User: What is the target?

Advisor: It is Cse2, also called CasB, a type I-E CRISPR-associated protein from Enterobacteriaceae. The site is a mostly helical surface with a short stretch of loop. All structures and binding outcomes here are computed predictions, not experimental measurements.

User: The target sequence is: MSVVTKDDKATLRQWHEELQEKRGLRASLRRSKTVNDACLAEGLHSLLMQTHSLWKNKALWNVTALAITAALAAHIKFIDEQKSFAAQLGQKKGGDTPVMSKLRFSHLLAVKTPDELLRQLRRAVKLLDGSVNLFSLADDIFCWCQEQNDLLNHHRRQQRPTEFLRIRWALEYYQAGDGDTDNEQD

The starting 65-residue minibinder is: SGEGIEILIVPAIFVLEEFNLSKKQQKKMVKILKRYLDMWKKSGYKSPNAAEYYRNYEEFKKAAQ

In silico complex, binder last:
């Protein structure tokens, strides 16, 4: 189930444009290496108030997800909506190797903490040269944080195996790598 | 505007309440909250929540010492 609604996408787009204009807000977020670093940034405080519906129950994992999203959005130059975030990483541009190597992608799938997630996703955003589907990425981060919260509270969510983030990410990543050669598909 | 500044105060309080900040991070966040409150007071904006915001600030400042 997608967490980021159509209205939330509009808010994220407007907020991201604000970061491009107000470089002090962007700079503090770009310096954020941990979730707690991001929580001290005015750019995140602004986002939190604009997305109150995403954390209206004041759950910590929702705000953690917004903090990670904000810190990464400060590295995004262009919102590219053509493919999902994981599909962007799996594309083979200029050769036979995907944007993110299979080894680096396996490390991303293996992260266990929000700070590790931020670090690995920051590397992924840089590999994409800041051309990122922010909306897909944000929804992925919310899914990750929700699954982490469920795990920590010993709550097993009833959903299809392919709806769990790490499985869905792997499917999207590898399918994108298979589809990069249109001549083979025609 | 004063309404815009109040919007920043609420999430700053939430961060101080809910995140497991180090003492150094708490001190920094308290200074940030103070800056928002000072800007808000200078704007002249009135809100029924003012007493609550200043009470929270004093409690967080004391706790961060």
């Amino acid at each position: 189930m997608s967490v980021v609604t159509k209205d939330d996408k509009a808010t994220l787009r407007q907020w991201h444009e604000e970061l491009q204009e107000k470089r002090g807000l962007r700079a503090s977020l770009r310096r954020s290496k941990t979730v707690n670093d991001a929580c001290l940034a005015e750019g995140l405080h602004s986002l939190l108030m604009q997305t109150h519906s995403l954390w209206k129950n004041k759950a910590l994992w929702n705000v953690t997800a917004l903090a990670i999203t904000a810190a990464l959005a400060a590295h995004i130059k262009f919102i590219d909506e053509q493919k999902s975030f994981a599909a962007q990483l799996g594309q083979k541009k200029g050769g036979d190797t995907p944007v993110m190597s299979k080894l680096r992608f396996s490390h991303l799938l293996a992260v266990k903490t929000p700070d590790e997630l931020l670090r690995q996703l920051r590397r992924a955003v840089k590999l994409l040269d800041g051309s990122v589907n922010l909306f897909s990425l944000a929804d992925d981060i919310f899914c990750w944080c929700q699954e982490q919260n469920d795990l920590l509270n010993h709550h097993r969510r009833q959903q299809r195996p392919t709806e769990f983030l790490r499985i869905r990410w792997a499917l999207e990543y590898y399918q994108a790598g298979d589809g990069d050669t249109d001549n083979e598909q025609d | 505007s004063g309404e815009g500044i109040e919007i920043l105060i609420v999430p700053a309080i939430f961060v101080l309440e809910e995140f497991n900040l180090s003492k150094k991070q708490q001190k920094k966040m308290v200074k940030i909250l103070k800056r928002y409150l000072d800007m808000w007071k200078k704007s002249g904006y009135k809100s029924p929540n003012a007493a609550e915001y200043y009470r929270n600030y004093e409690e967080f400042k004391k706790a961060a010492q």

Each step makes substitutions in the parent, the best binder so far. In its first helix, L8 touches target E42, H45 and S46; in its second, K28 touches target L40. Were it to carry L8H+K28G, how would it fare?

Advisor: Likely far worse than the parent, which stays. No reliable bound arrangement emerges. Histidine adds polarity at the interface, while glycine removes a side chain and may destabilize the helix, so either could be responsible.

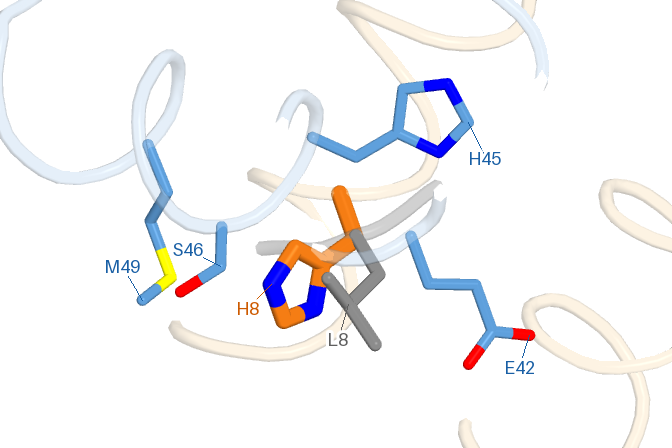
L8H beside target E42, H45, S46 and M49, with the old side chain gray, the new one orange and target residues blue. The close-ups each come from a single predicted structure, whose polar contacts are dashed; only those that persist from model to model count as bonds in the text.

User: G4, in the binder's first helix, has no steady target contact. Would G4K leave it binding any differently?

Advisor: No, essentially no differently in the prediction, so the parent stays. Lysine finds no lasting partner either, which probably explains the tolerance.

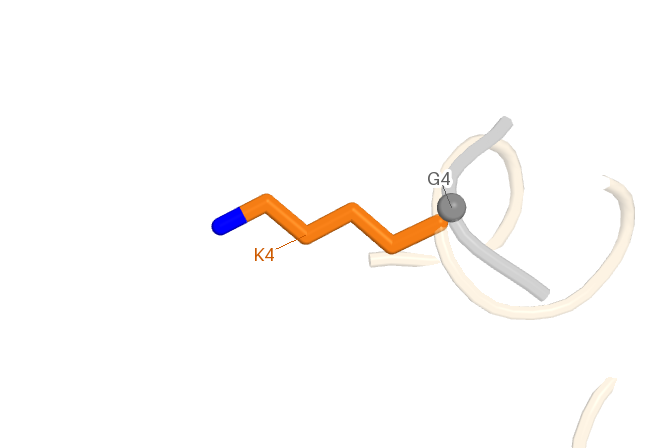
G4K, with no target residue near enough to draw.

User: In the binder's second helix, Q25 hydrogen-bonds to target N36 and touches L40, while Y36 hydrogen-bonds to target H45 and touches E42. Does Q25E+Y36F hold on more tightly?

Advisor: Seemingly not; its predicted grip loosens greatly, and the parent stays. The variant cannot be placed with confidence. Glutamate lacks glutamine's amide donor and phenylalanine lacks tyrosine's hydroxyl, so both hydrogen bonds may suffer.

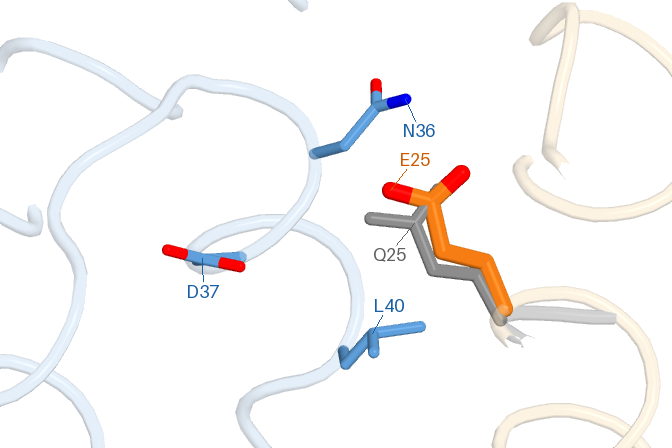
Q25E, laid onto the parent's pose, beside target N36, D37 and L40.

User: Binder L8 meets target E42, H45 and S46, and F19, in the binder's loop, rests against target C39, L60 and V63. Is L8V+F19W harmful or helpful to the complex?

Advisor: Very harmful, as modelled, so neither is kept. There is no trustworthy pose to inspect. Valine may be too short or tryptophan too bulky, but this step cannot separate them.

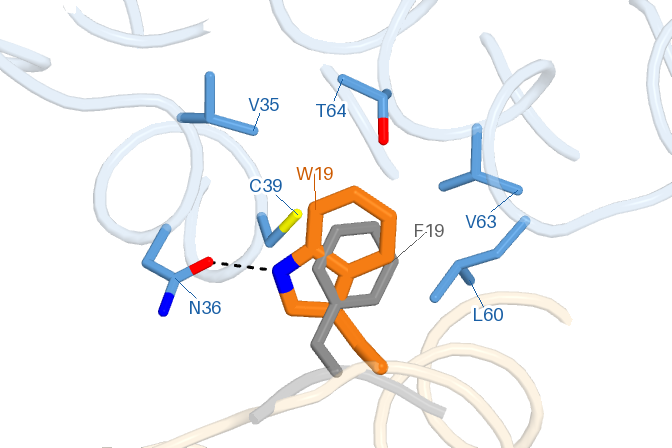
F19W among target V35, N36, C39, L60, V63 and T64.

User: I7, in the binder's first helix, lies against target M49. Tell me what I7M does to affinity.

Advisor: It raises predicted affinity, and this variant becomes the parent. Methionine also touches M49, so the contacts alone don't explain the gain. Its flexible, unbranched chain may fit that surface more comfortably.

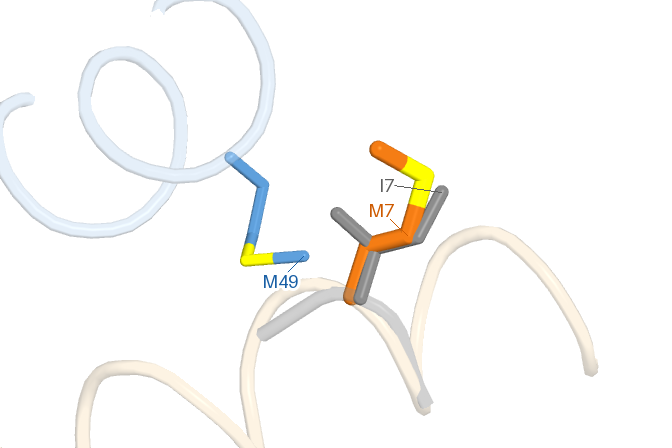
I7M beside target M49.

User: P11, in the same helix, touches target H45, L48 and M49. Were the binder to carry P11G, how would it fare?

Advisor: Likely worse, so the parent keeps proline. Glycine hardly reaches those residues, suggesting that losing the proline ring costs useful nonpolar contact in this parent.

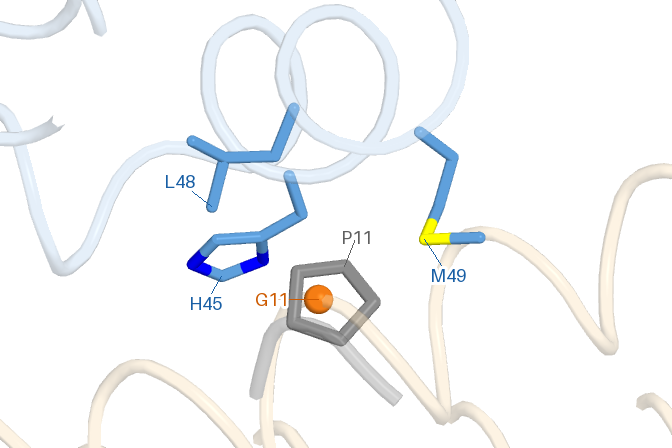
P11G beside target H45, L48 and M49.

User: Binder V15, in the first helix, touches target C39, and binder K28 touches target L40. Would V15I+K28R bind any differently?

Advisor: Yes, more strongly by prediction, and both join M7 in the new parent. The partners remain C39 and L40. Slightly larger side chains of similar chemistry may fill the space better, though neither substitution can take the credit alone.

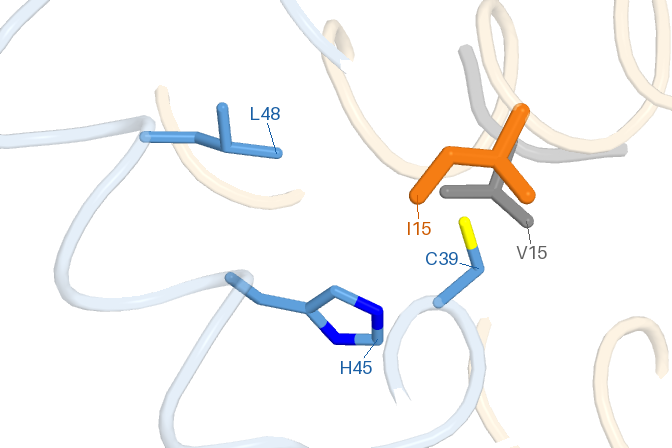
V15I beside target C39, H45 and L48.

User: Binder M7 now touches target M49 and H52. Does the M7I variant hold on more tightly?

Advisor: Seemingly not; its modelled grip loosens sharply, so M7 stays. Isoleucine retains M49 but loses H52, suggesting that methionine's longer reach matters here.

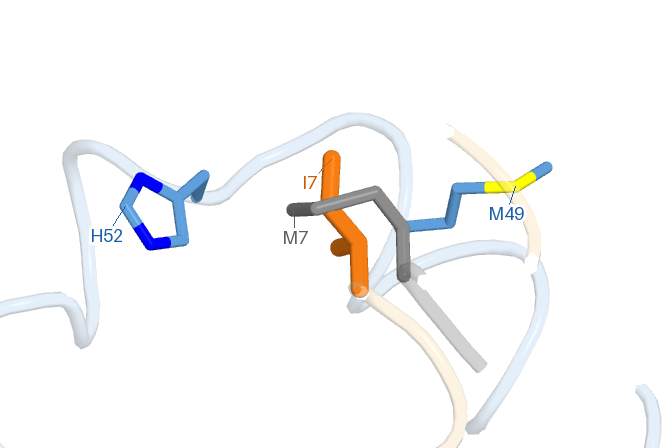
M7I beside target M49 and H52.

User: L21, in the binder's loop, leans on target N36. Is L21K harmful or helpful?

Advisor: Very harmful in the prediction, and the parent stays. Lysine makes no steady target contact. Although binder I15 gains target L48, binder F19 loses target L60, and the hydrogen bonds from the binder's N20 backbone and Q25 to target N36 disappear. Leucine probably holds the loop in position for its neighbors.

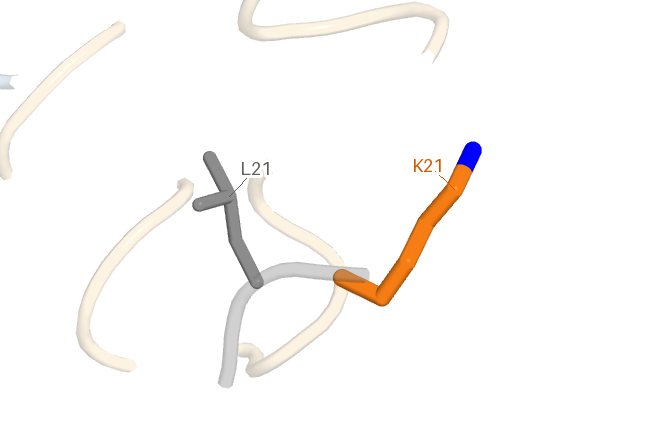
L21K, with the old binder laid onto the new pose and no target residue near enough to draw.

User: Binder R28 touches target L40, and binder Y36 rests against and hydrogen-bonds to target H45. What does R28K+Y36F do to affinity?

Advisor: It greatly lowers predicted affinity, so neither is kept. Lysine still meets L40, but phenylalanine only grazes H45, and binder F14 loses target W55. The missing hydroxyl is a plausible cause, although Y36F is not tested alone.

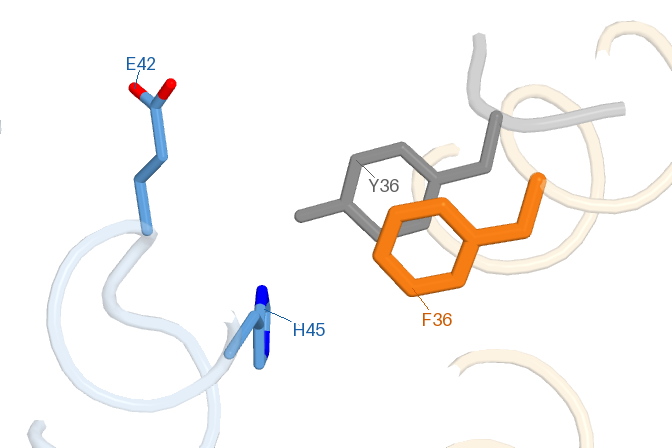
Y36F beside target E42 and H45.

User: K24, in the binder's second helix, has no stable target partner. How would K24S fare?

Advisor: Likely on par with the parent, which stays. Serine doesn't engage the target either, so this side chain appears to matter little to the interface.

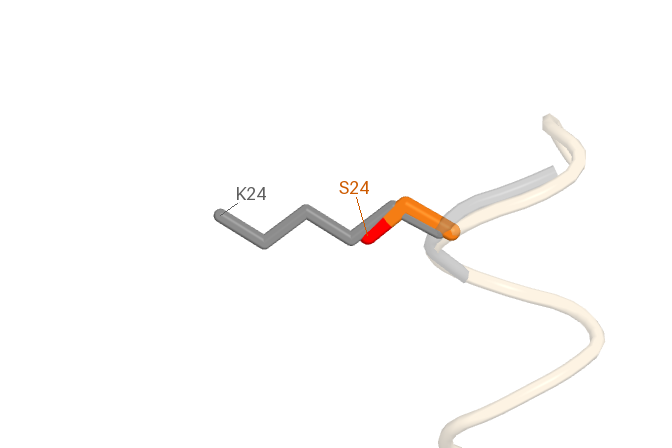
K24S, with no target residue close enough to show.

User: I32, in that same helix, only brushes target L40 and H45. Would I32E change binding?

Advisor: Yes, it is expected to bind more weakly, and I32 stays. Glutamate sits near target E42, where the negative charges probably repel. The first helix's contacts also shift: binder L8 trades target M49 for S46, while binder V10 and P11 gain target M49 and H45, respectively.

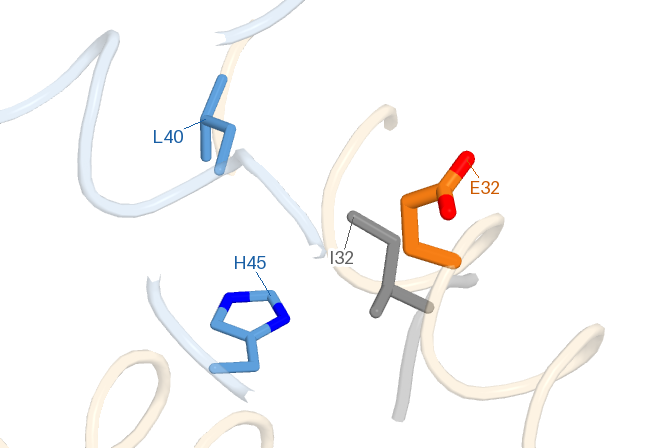
I32E beside target L40 and H45.

User: Binder F19 now nestles among target V35, C39, L60 and V63. Does F19L hold on more tightly?

Advisor: Seemingly not; its computed grip loosens, so F19 stays. Leucine keeps C39 and L60 and picks up target N36, but loses V35 and V63. The aromatic ring probably spans this hydrophobic patch better.

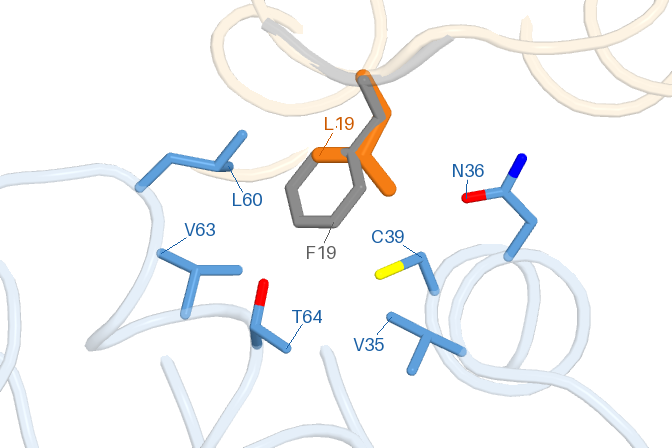
F19L among target V35, N36, C39, L60, V63 and T64.

User: Binder Q25 hydrogen-bonds to target N36 and touches L40, while R35, in the binder's second helix, forms a salt bridge with target E42. Is Q25W+R35H harmful or helpful?

Advisor: Very harmful, as computed, and the parent stays. Tryptophan lies against target N36, D37 and L40 without the hydrogen bond, and histidine has no steady partner. The binder's N20 backbone also loses its bond to N36, and contacts along the first helix rearrange. The lost polar pairings probably matter, though the blame cannot be divided between the substitutions.

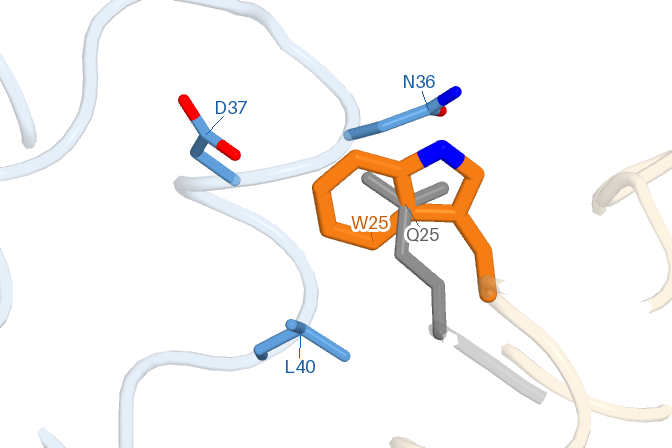
Q25W beside target N36, D37 and L40.

User: Binder M7 touches target M49 and H52, and binder I15 touches target C39. Tell me what M7L+I15F does to affinity.

Advisor: It lowers predicted affinity, so neither is kept. Leucine reaches only M49. Phenylalanine meets target C39, L44, L48 and V63, and binder I32 gains target L40, but binder F14 loses target W55. Losing H52 or accommodating the larger ring may outweigh the added contacts.

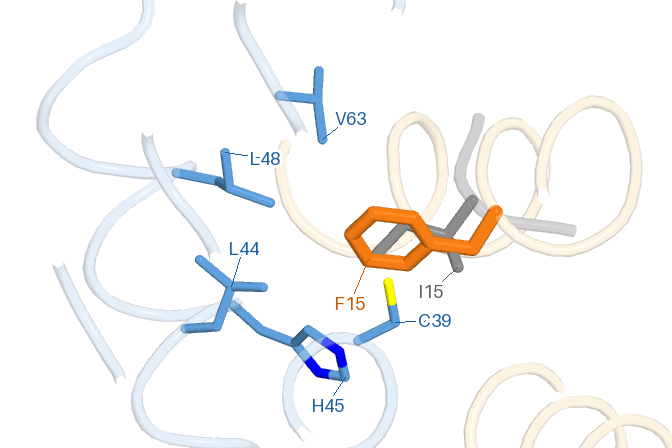
I15F among target C39, L44, H45, L48 and V63.

User: Binder P11 now rests against target L48 and W55. Were this parent to carry P11G, how would it fare?

Advisor: Likely better, and the variant becomes the parent. Glycine scarcely meets either residue, but binder V10 gains target W55 and binder I32 gains target H45. Removing the rigid proline may let the helices settle differently. The same substitution is unfavorable before V15I+K28R, so its benefit seems to depend on one or both of those changes.

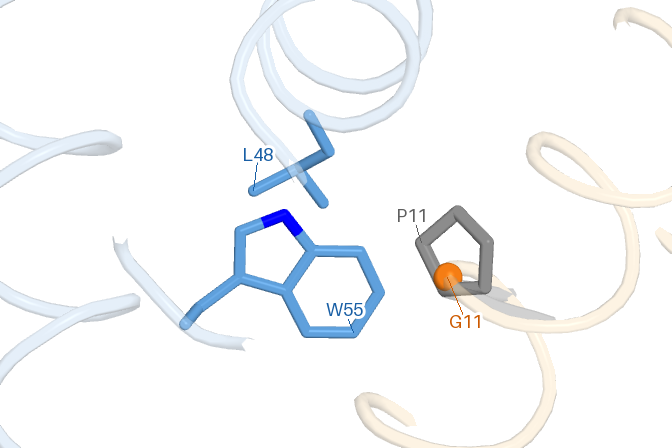
P11G beside target L48 and W55.

User: Which design is best overall?

Advisor: The one carrying I7M+P11G+V15I+K28R, which is predicted to bind far better than the start and has a confidently modelled interface. Its sequence is: SGEGIEMLIVGAIFILEEFNLSKKQQKRMVKILKRYLDMWKKSGYKSPNAAEYYRNYEEFKKAAQ

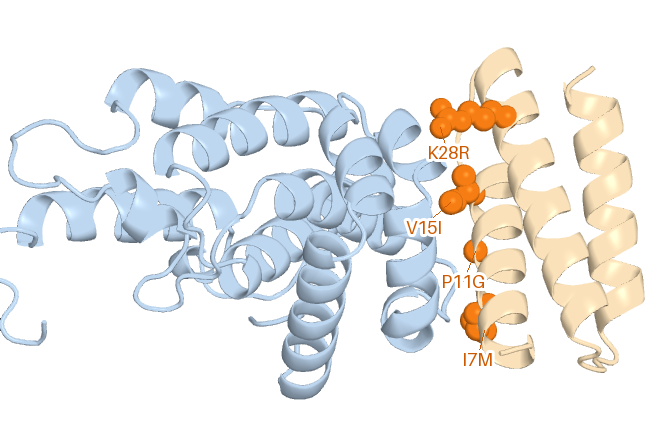
The whole final complex, with the target pale blue, the binder pale orange and side chains that differ from the start as orange spheres.

User: What does this target want from a binder?

Advisor: The predictions favor well-fitted hydrophobic side chains along the binder's first helix and loop: methionine at 7 for target M49 and H52, phenylalanine at 19 for target V35, C39, L60 and V63, and leucine at 21 beside target N36. Single substitutions support each choice. Binder L8, V10 and F14 extend this surface, with F14 against target W55, K58, L60 and V63. Binder I15 and R28 are favored as a pair, and glycine at 11 helps only in the parent that has them.

They also favor keeping the polar pairings: the binder's N20 backbone and Q25 with target N36, binder R35 with target E42, and binder Y36 with target H45. That evidence is less direct, since those side chains change only in combined substitutions.

They argue against isoleucine at binder position 7, leucine at 19, lysine at 21 and a negative charge at 32. Larger aromatics at 15, 19 or 25 also deserve caution, as each appears only in a pair of substitutions predicted to weaken binding.